The starting design was a 119-residue nanobody modelled against an Spx/MgsR family RNA polymerase-binding regulatory protein from Gammaproteobacteria, and it sat across both ends of the target chain. None of the binders was made or assayed; all structures and binding effects are predictions.

Target sequence: MLNEDRIHLHVYGIRNCDSCRAALKWLQMRNVPHTFHDFRAEGIAPELLKNWLLSPHAAGLVNRRSTTWRQLSAEEKQAAEDNPLELLPAHPTLIKRPVITNGANILDIGFSPSHLEDYI

Starting design: QVQLVESGGGLVQAGGSLRLSCAASGSISNINSTGWYRQAPGKQRELVATIFSDGRLRYADSVKGRFTISRDNAKNTVYLQMNSLKPEDTAVYYCRHLIWEEGELIRYWGQGTQVTVSS

Numbering is sequential along each chain and follows no antibody scheme. The binder's CDR3 and the framework just after it ran beside the target's N-terminal segment like a paired strand, with L105, R107 and W109 making backbone hydrogen bonds to target I7, D5 and N3, respectively. Binder Y37, L47, F52, R58 and R96 met the target's acidic C-terminal stretch, between S114 and I120. This was the first working design, and any mutant that improved on the working design replaced it.

## Mutant 1: N32E and T34Q

Once N32E and T34Q were made in CDR1, the binder was predicted to grip the target more tightly. N32 had only grazed target R30, and neither new side chain made a lasting contact. Elsewhere, binder R96 gained a hydrogen bond to the backbone of target Y119, while some contacts with target I120 and a salt bridge to target R6 were lost. These shifts did not clearly explain the gain. Both swaps were carried forward.

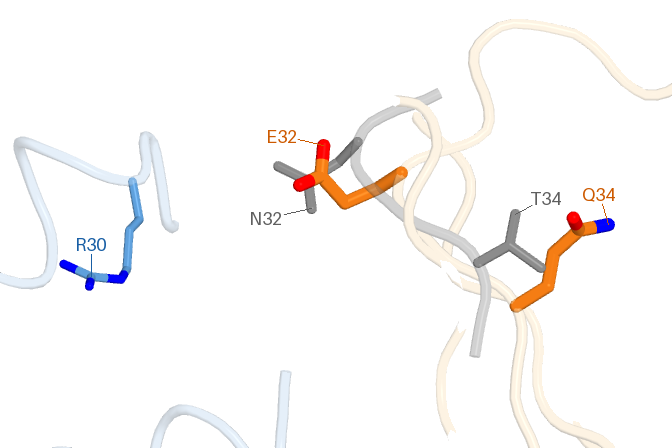
N32E and T34Q near target R30, with old side chains in gray, new ones in orange and target residues in blue. These views use one predicted model apiece and draw its polar contacts as dashes; the discussion ignores those that don't recur across predictions.

## Mutant 2: R58K and R107Y

As a variant of the working design, R58K with R107Y was a far weaker predicted binder. In CDR2, R58 had formed a salt bridge with target D118, while R107 in CDR3 had formed one with target D5. Lysine kept the charge with a shorter reach, and tyrosine removed it. The mutant could not be placed reliably, and neither swap could be singled out.

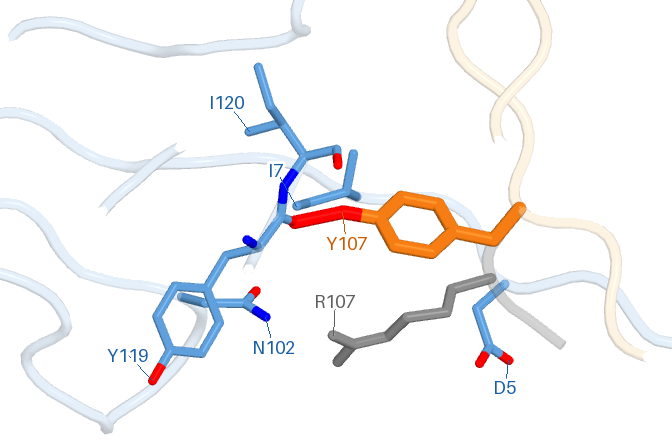
R107Y beside target D5, I7 and Y119.

## Mutant 3: L105D and Y108N

In the computational screen, the CDR3 swaps L105D and Y108N were predicted to weaken binding greatly. L105 had rested against target I7 and P33, and Y108 against target E4. No dependable binding arrangement emerged. Placing a carboxylate on a nonpolar patch was a plausible cost, although losing the ring at 108 may also have mattered.

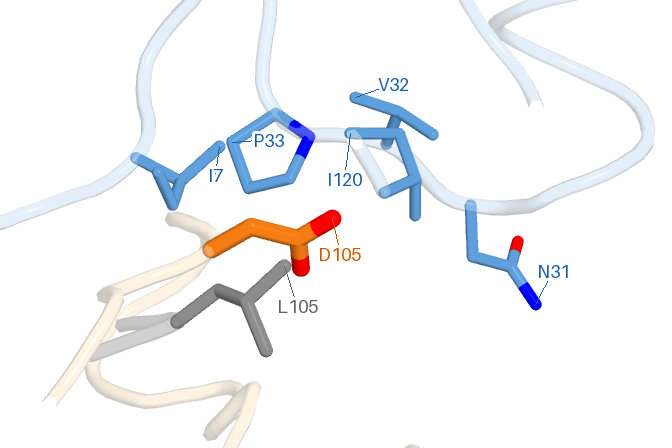
L105D laid onto the earlier design's pose, near target I7 and P33.

## Mutant 4: W100Y and R107H

Given W100Y and R107H in CDR3, predicted binding dropped sharply. W100 had lain against target P33. Besides pairing with target D5, R107 had touched target I7 and hydrogen-bonded to target Y119. A shorter, mostly neutral histidine seemed unlikely to do the same, but the mutant's position was uncertain and the smaller ring at 100 could have contributed.

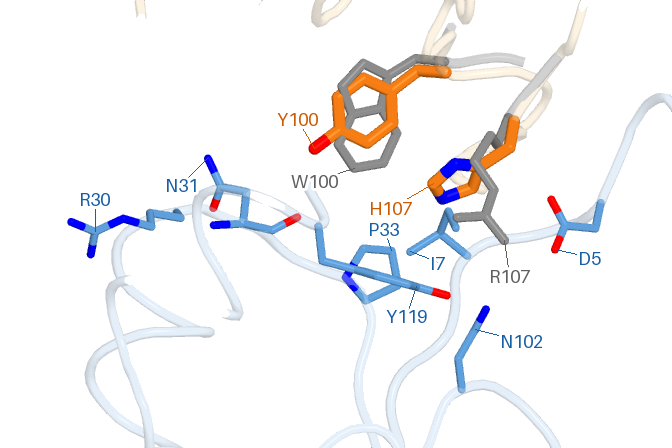
R107H and W100Y laid onto the earlier design's pose, near target D5, I7, P33 and Y119.

## Mutant 5: F52K

Once F52K was made in CDR2, the binder was expected to hold the target more tightly than the working design did. Phenylalanine had only brushed target E117, lysine only brushed target I120, and a salt bridge from binder R56 to target E117 disappeared. Direct contacts therefore did not account for the gain, though a positive charge may have suited the acidic C-terminus. K52 joined the working design.

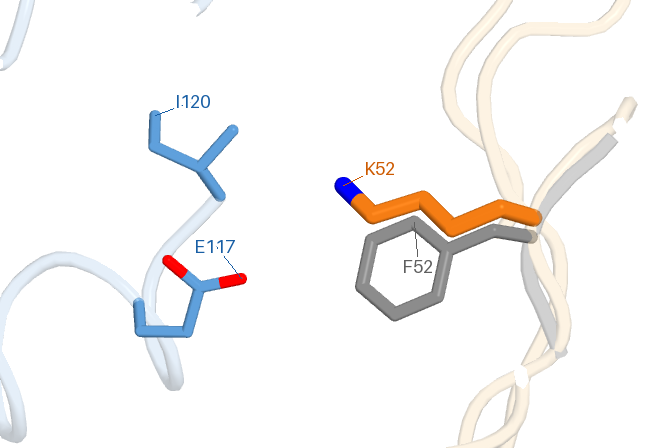
F52K beside target E117 and I120.

## Mutant 6: K52A and L98I

The variant with K52A and L98I was computed to be a much weaker binder. L98 in CDR3 had leaned on target I120, the residue that K52 skimmed, and the mutant had no trustworthy placement. The lost charge, the altered branching at 98 or both could have been responsible.

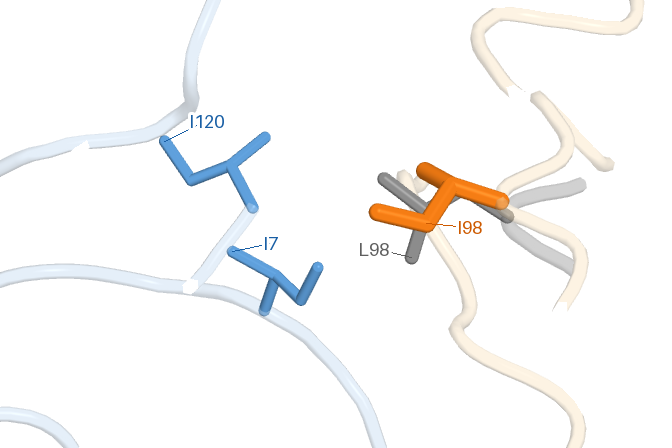
L98I beside target I7 and I120.

## Mutant 7: R107D

In the screen, R107D was predicted to weaken binding severely. The swap put a negative charge where arginine had paired with target D5, and removed the long chain that had lain along target I7 and Y119. The new contacts could not be resolved, but lost charge pairing and packing were likely causes.

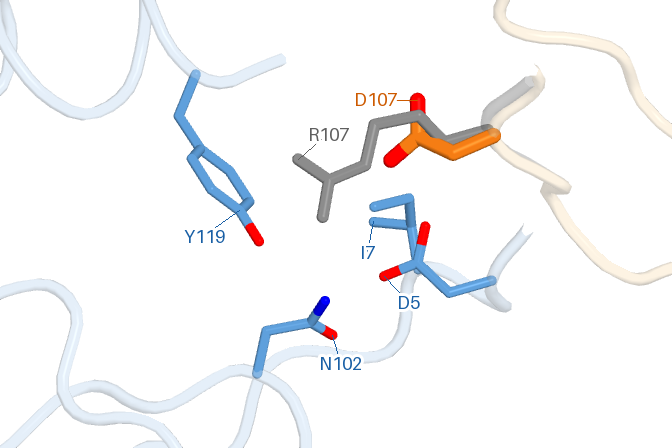
R107D laid onto the earlier design's pose, near target D5, I7 and Y119.

## Mutant 8: L105I and R107L

Given L105I and R107L, modelled binding fell steeply. Leucine at 107 could offer neither the salt bridge to target D5 nor the hydrogen bond to target Y119, while isoleucine changed the shape presented to target I7 and P33. No convincing complex was obtained, and the two effects were not separated.

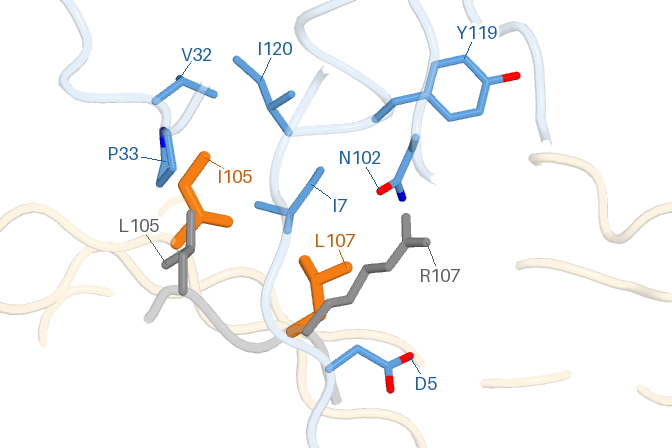
R107L and L105I beside target D5, I7, P33 and Y119.

## Mutant 9: R107Y

Once R107Y was made alone, the binder was predicted to grip far more loosely. Its position on the target became uncertain, as in mutant 2, so R58K was not needed for such a loss. Tyrosine is large and can hydrogen-bond, which suggested that the site beside target D5 depended on arginine's charge and flexible reach.

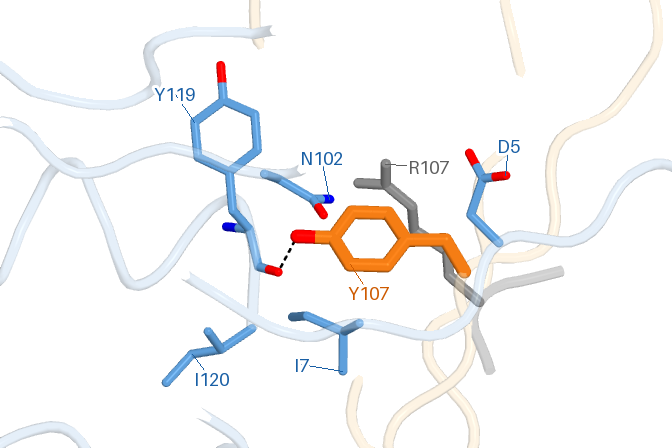
R107Y beside target D5, I7, N102 and Y119.

## Mutant 10: R96Y and Y108K

As a variant of the working design, R96Y with Y108K in CDR3 was a weaker predicted binder. K108 formed a salt bridge with target E4, where tyrosine had simply packed, but Y96 lost arginine's hydrogen bond to the backbone of target Y119. Binder K52 and R56 gained polar contacts with the target's C-terminal stretch, whereas binder Y37 and R107 lost hydrogen bonds to it. The rearrangement apparently cost more than it returned.

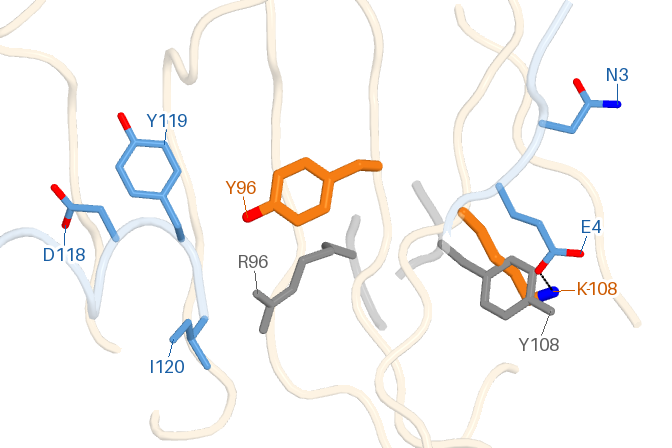
Y108K and R96Y beside target E4, D118, Y119 and I120.

## Mutant 11: L105R and Y108F

The screen predicted that L105R with Y108F would weaken binding greatly. Phenylalanine retained the ring that had met target E4, whereas arginine brought a charge to nonpolar target I7 and P33. L105R was thus the likelier cause, though no reliable structure was available to support this.

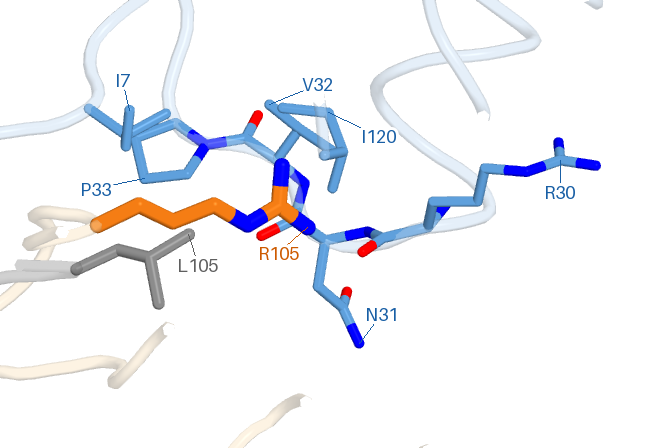
L105R laid onto the earlier design's pose, near target I7, V32 and P33.

## Mutant 12: L105D and Y108H

Given L105D and Y108H, computed binding dropped far below that of the working design. The binder found no well-defined position. As in mutant 3, aspartate probably suited target I7 and P33 poorly, but it again came with a change opposite target E4.

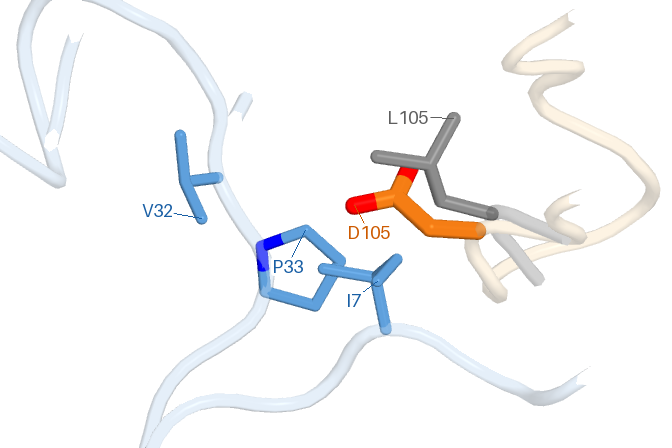
L105D laid onto the earlier design's pose, near target I7, V32 and P33.

## Mutant 13: L105W and I106N

Once L105W and I106N were made, a much looser grip was predicted. Tryptophan may have been too bulky for leucine's place on target I7 and P33, and asparagine removed the nonpolar CDR3 side chain that had rested on target R6. The modelled complex was too uncertain to distinguish these explanations.

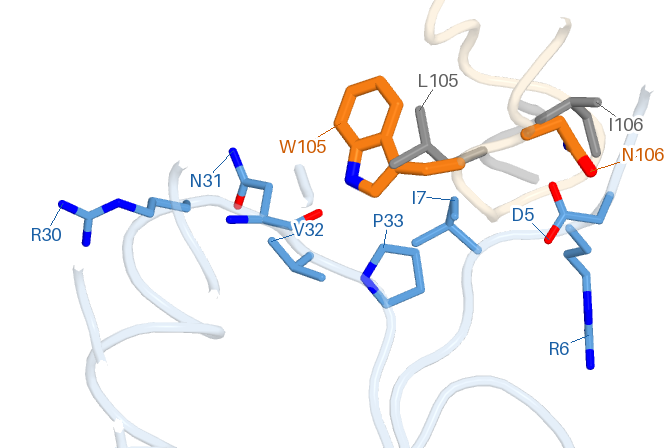
L105W and I106N laid onto the earlier design's pose, near target R6, I7 and P33.

## Mutant 14: L98A and I106L

The variant with L98A and I106L was modelled as a far weaker binder. Alanine removed most of the side chain that had met target I120, and leucine reshaped the one against target R6. No clear binding mode remained. Together with mutant 6, this hinted that L98 mattered, although neither mutant isolated it.

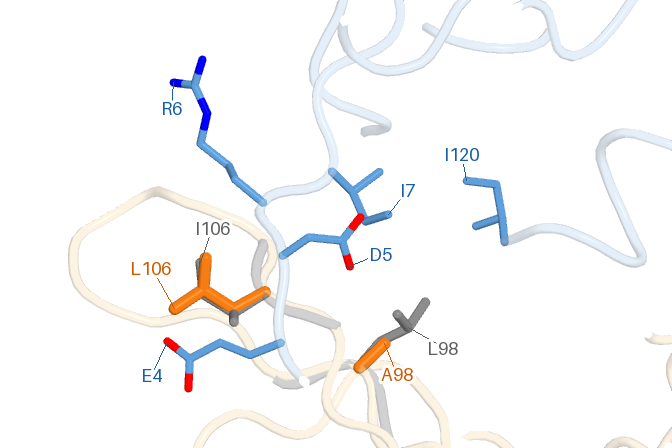
I106L and L98A laid onto the earlier design's pose, near target E4, R6 and I120.

## Mutant 15: S33A and Y108H

In the screen, S33A with Y108H was predicted to strengthen binding. H108 stayed against target E4 and added a hydrogen bond to it, while binder I106 and W109 gained packing with target E4 and N3, respectively. Position 33 in CDR1 had no lasting contact before or after, so histidine offered the more direct explanation, though an indirect effect of alanine remained possible. The result also pointed to L105D as the problem in mutant 12. Both swaps entered the working design.

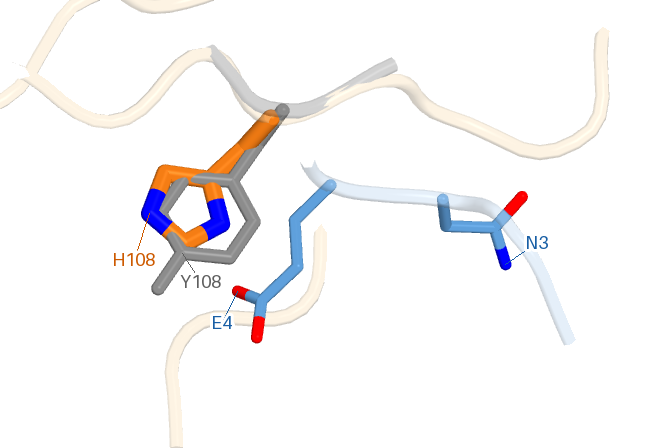
Y108H beside target N3 and E4.

## Mutant 16: L105I

Given L105I alone, predicted binding fell sharply. The mutant could no longer be positioned with confidence. Isoleucine matches leucine in size and nonpolar character but branches nearer the backbone, so the patch at target I7 and P33, or the adjoining backbone pairing, appeared sensitive to shape.

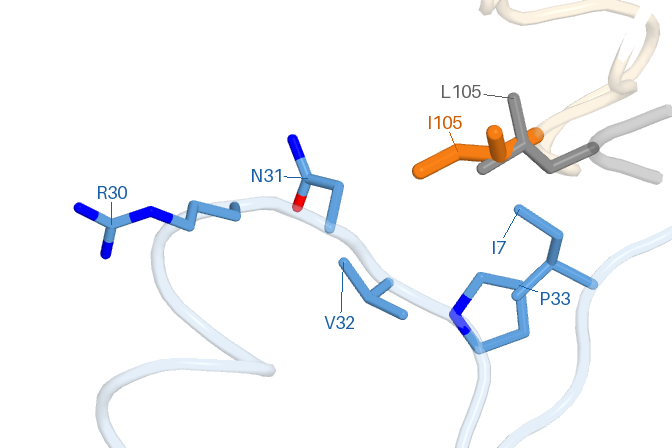
L105I beside target I7, V32 and P33.

## Mutant 17: R58N

Once R58N was made, the binder was expected to hold the target far more loosely. R58 had hydrogen-bonded to the backbone of target S114, lain against target E117 and paired with target D118. Short, neutral asparagine probably could not span this acidic helix, although its own contacts could not be established.

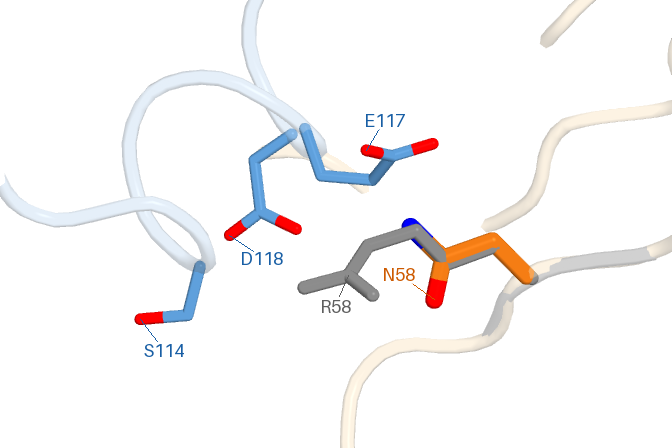
R58N laid onto the earlier design's pose, near target S114, E117 and D118.

## Mutant 18: K52L and H108Y

As a variant of the working design, K52L with H108Y was a much weaker predicted binder. Tyrosine still touched target E4 but lacked histidine's hydrogen bond, and leucine lost lysine's glancing contact with target E117 and I120. Binder R58 gained a salt bridge to target E117, but it and binder R96 lost their hydrogen bonds to the target backbone, and binder I106 left target E4. Both halves of the interface changed, so either swap could have contributed.

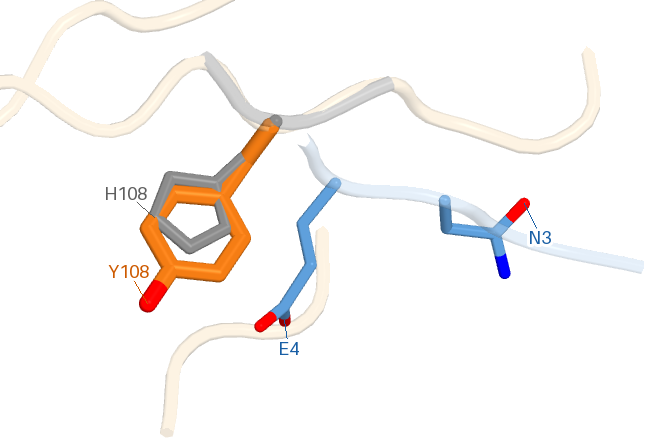
H108Y beside target N3 and E4.

## The resulting design

The best design was mutant 15, which carried N32E, S33A, T34Q, F52K and Y108H. It was predicted to bind far better than the starting design, and its interface was modelled with confidence.

Final design: QVQLVESGGGLVQAGGSLRLSCAASGSISNIEAQGWYRQAPGKQRELVATIKSDGRLRYADSVKGRFTISRDNAKNTVYLQMNSLKPEDTAVYYCRHLIWEEGELIRHWGQGTQVTVSS

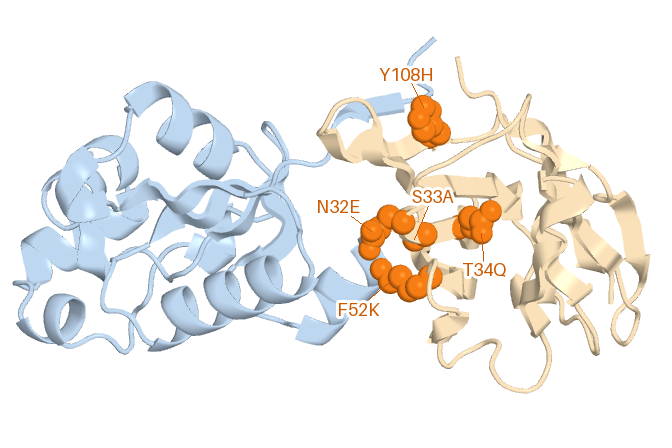
The final complex, with the target in pale blue, the binder in pale orange and side chains that differ from the start as orange spheres.

Along the target's N-terminal segment, the predictions favored backbone pairing through binder positions 105, 107 and 109. They called for leucine at 105 against target I7 and P33, and arginine at 107 to reach target D5 and Y119. With less direct support, they favored isoleucine at 106 against target R6 and a hydrogen-bonding histidine at 108 opposite target E4.

At the target's acidic C-terminus, the predictions favored arginine at binder position 58 and lysine over phenylalanine at 52. Binder R96 and L98 also appeared worth keeping, though they were changed only in paired swaps, and the framework contacts of Y37 and L47 with target D118 went untested. The changes to avoid were removing the long, positive side chain at 58 or 107 and altering the shape at 105, even to isoleucine; added charge or bulk there also looked unfavorable. The predicted gains came from mutants that left these three anchors intact and adjusted positions with light or no target contact.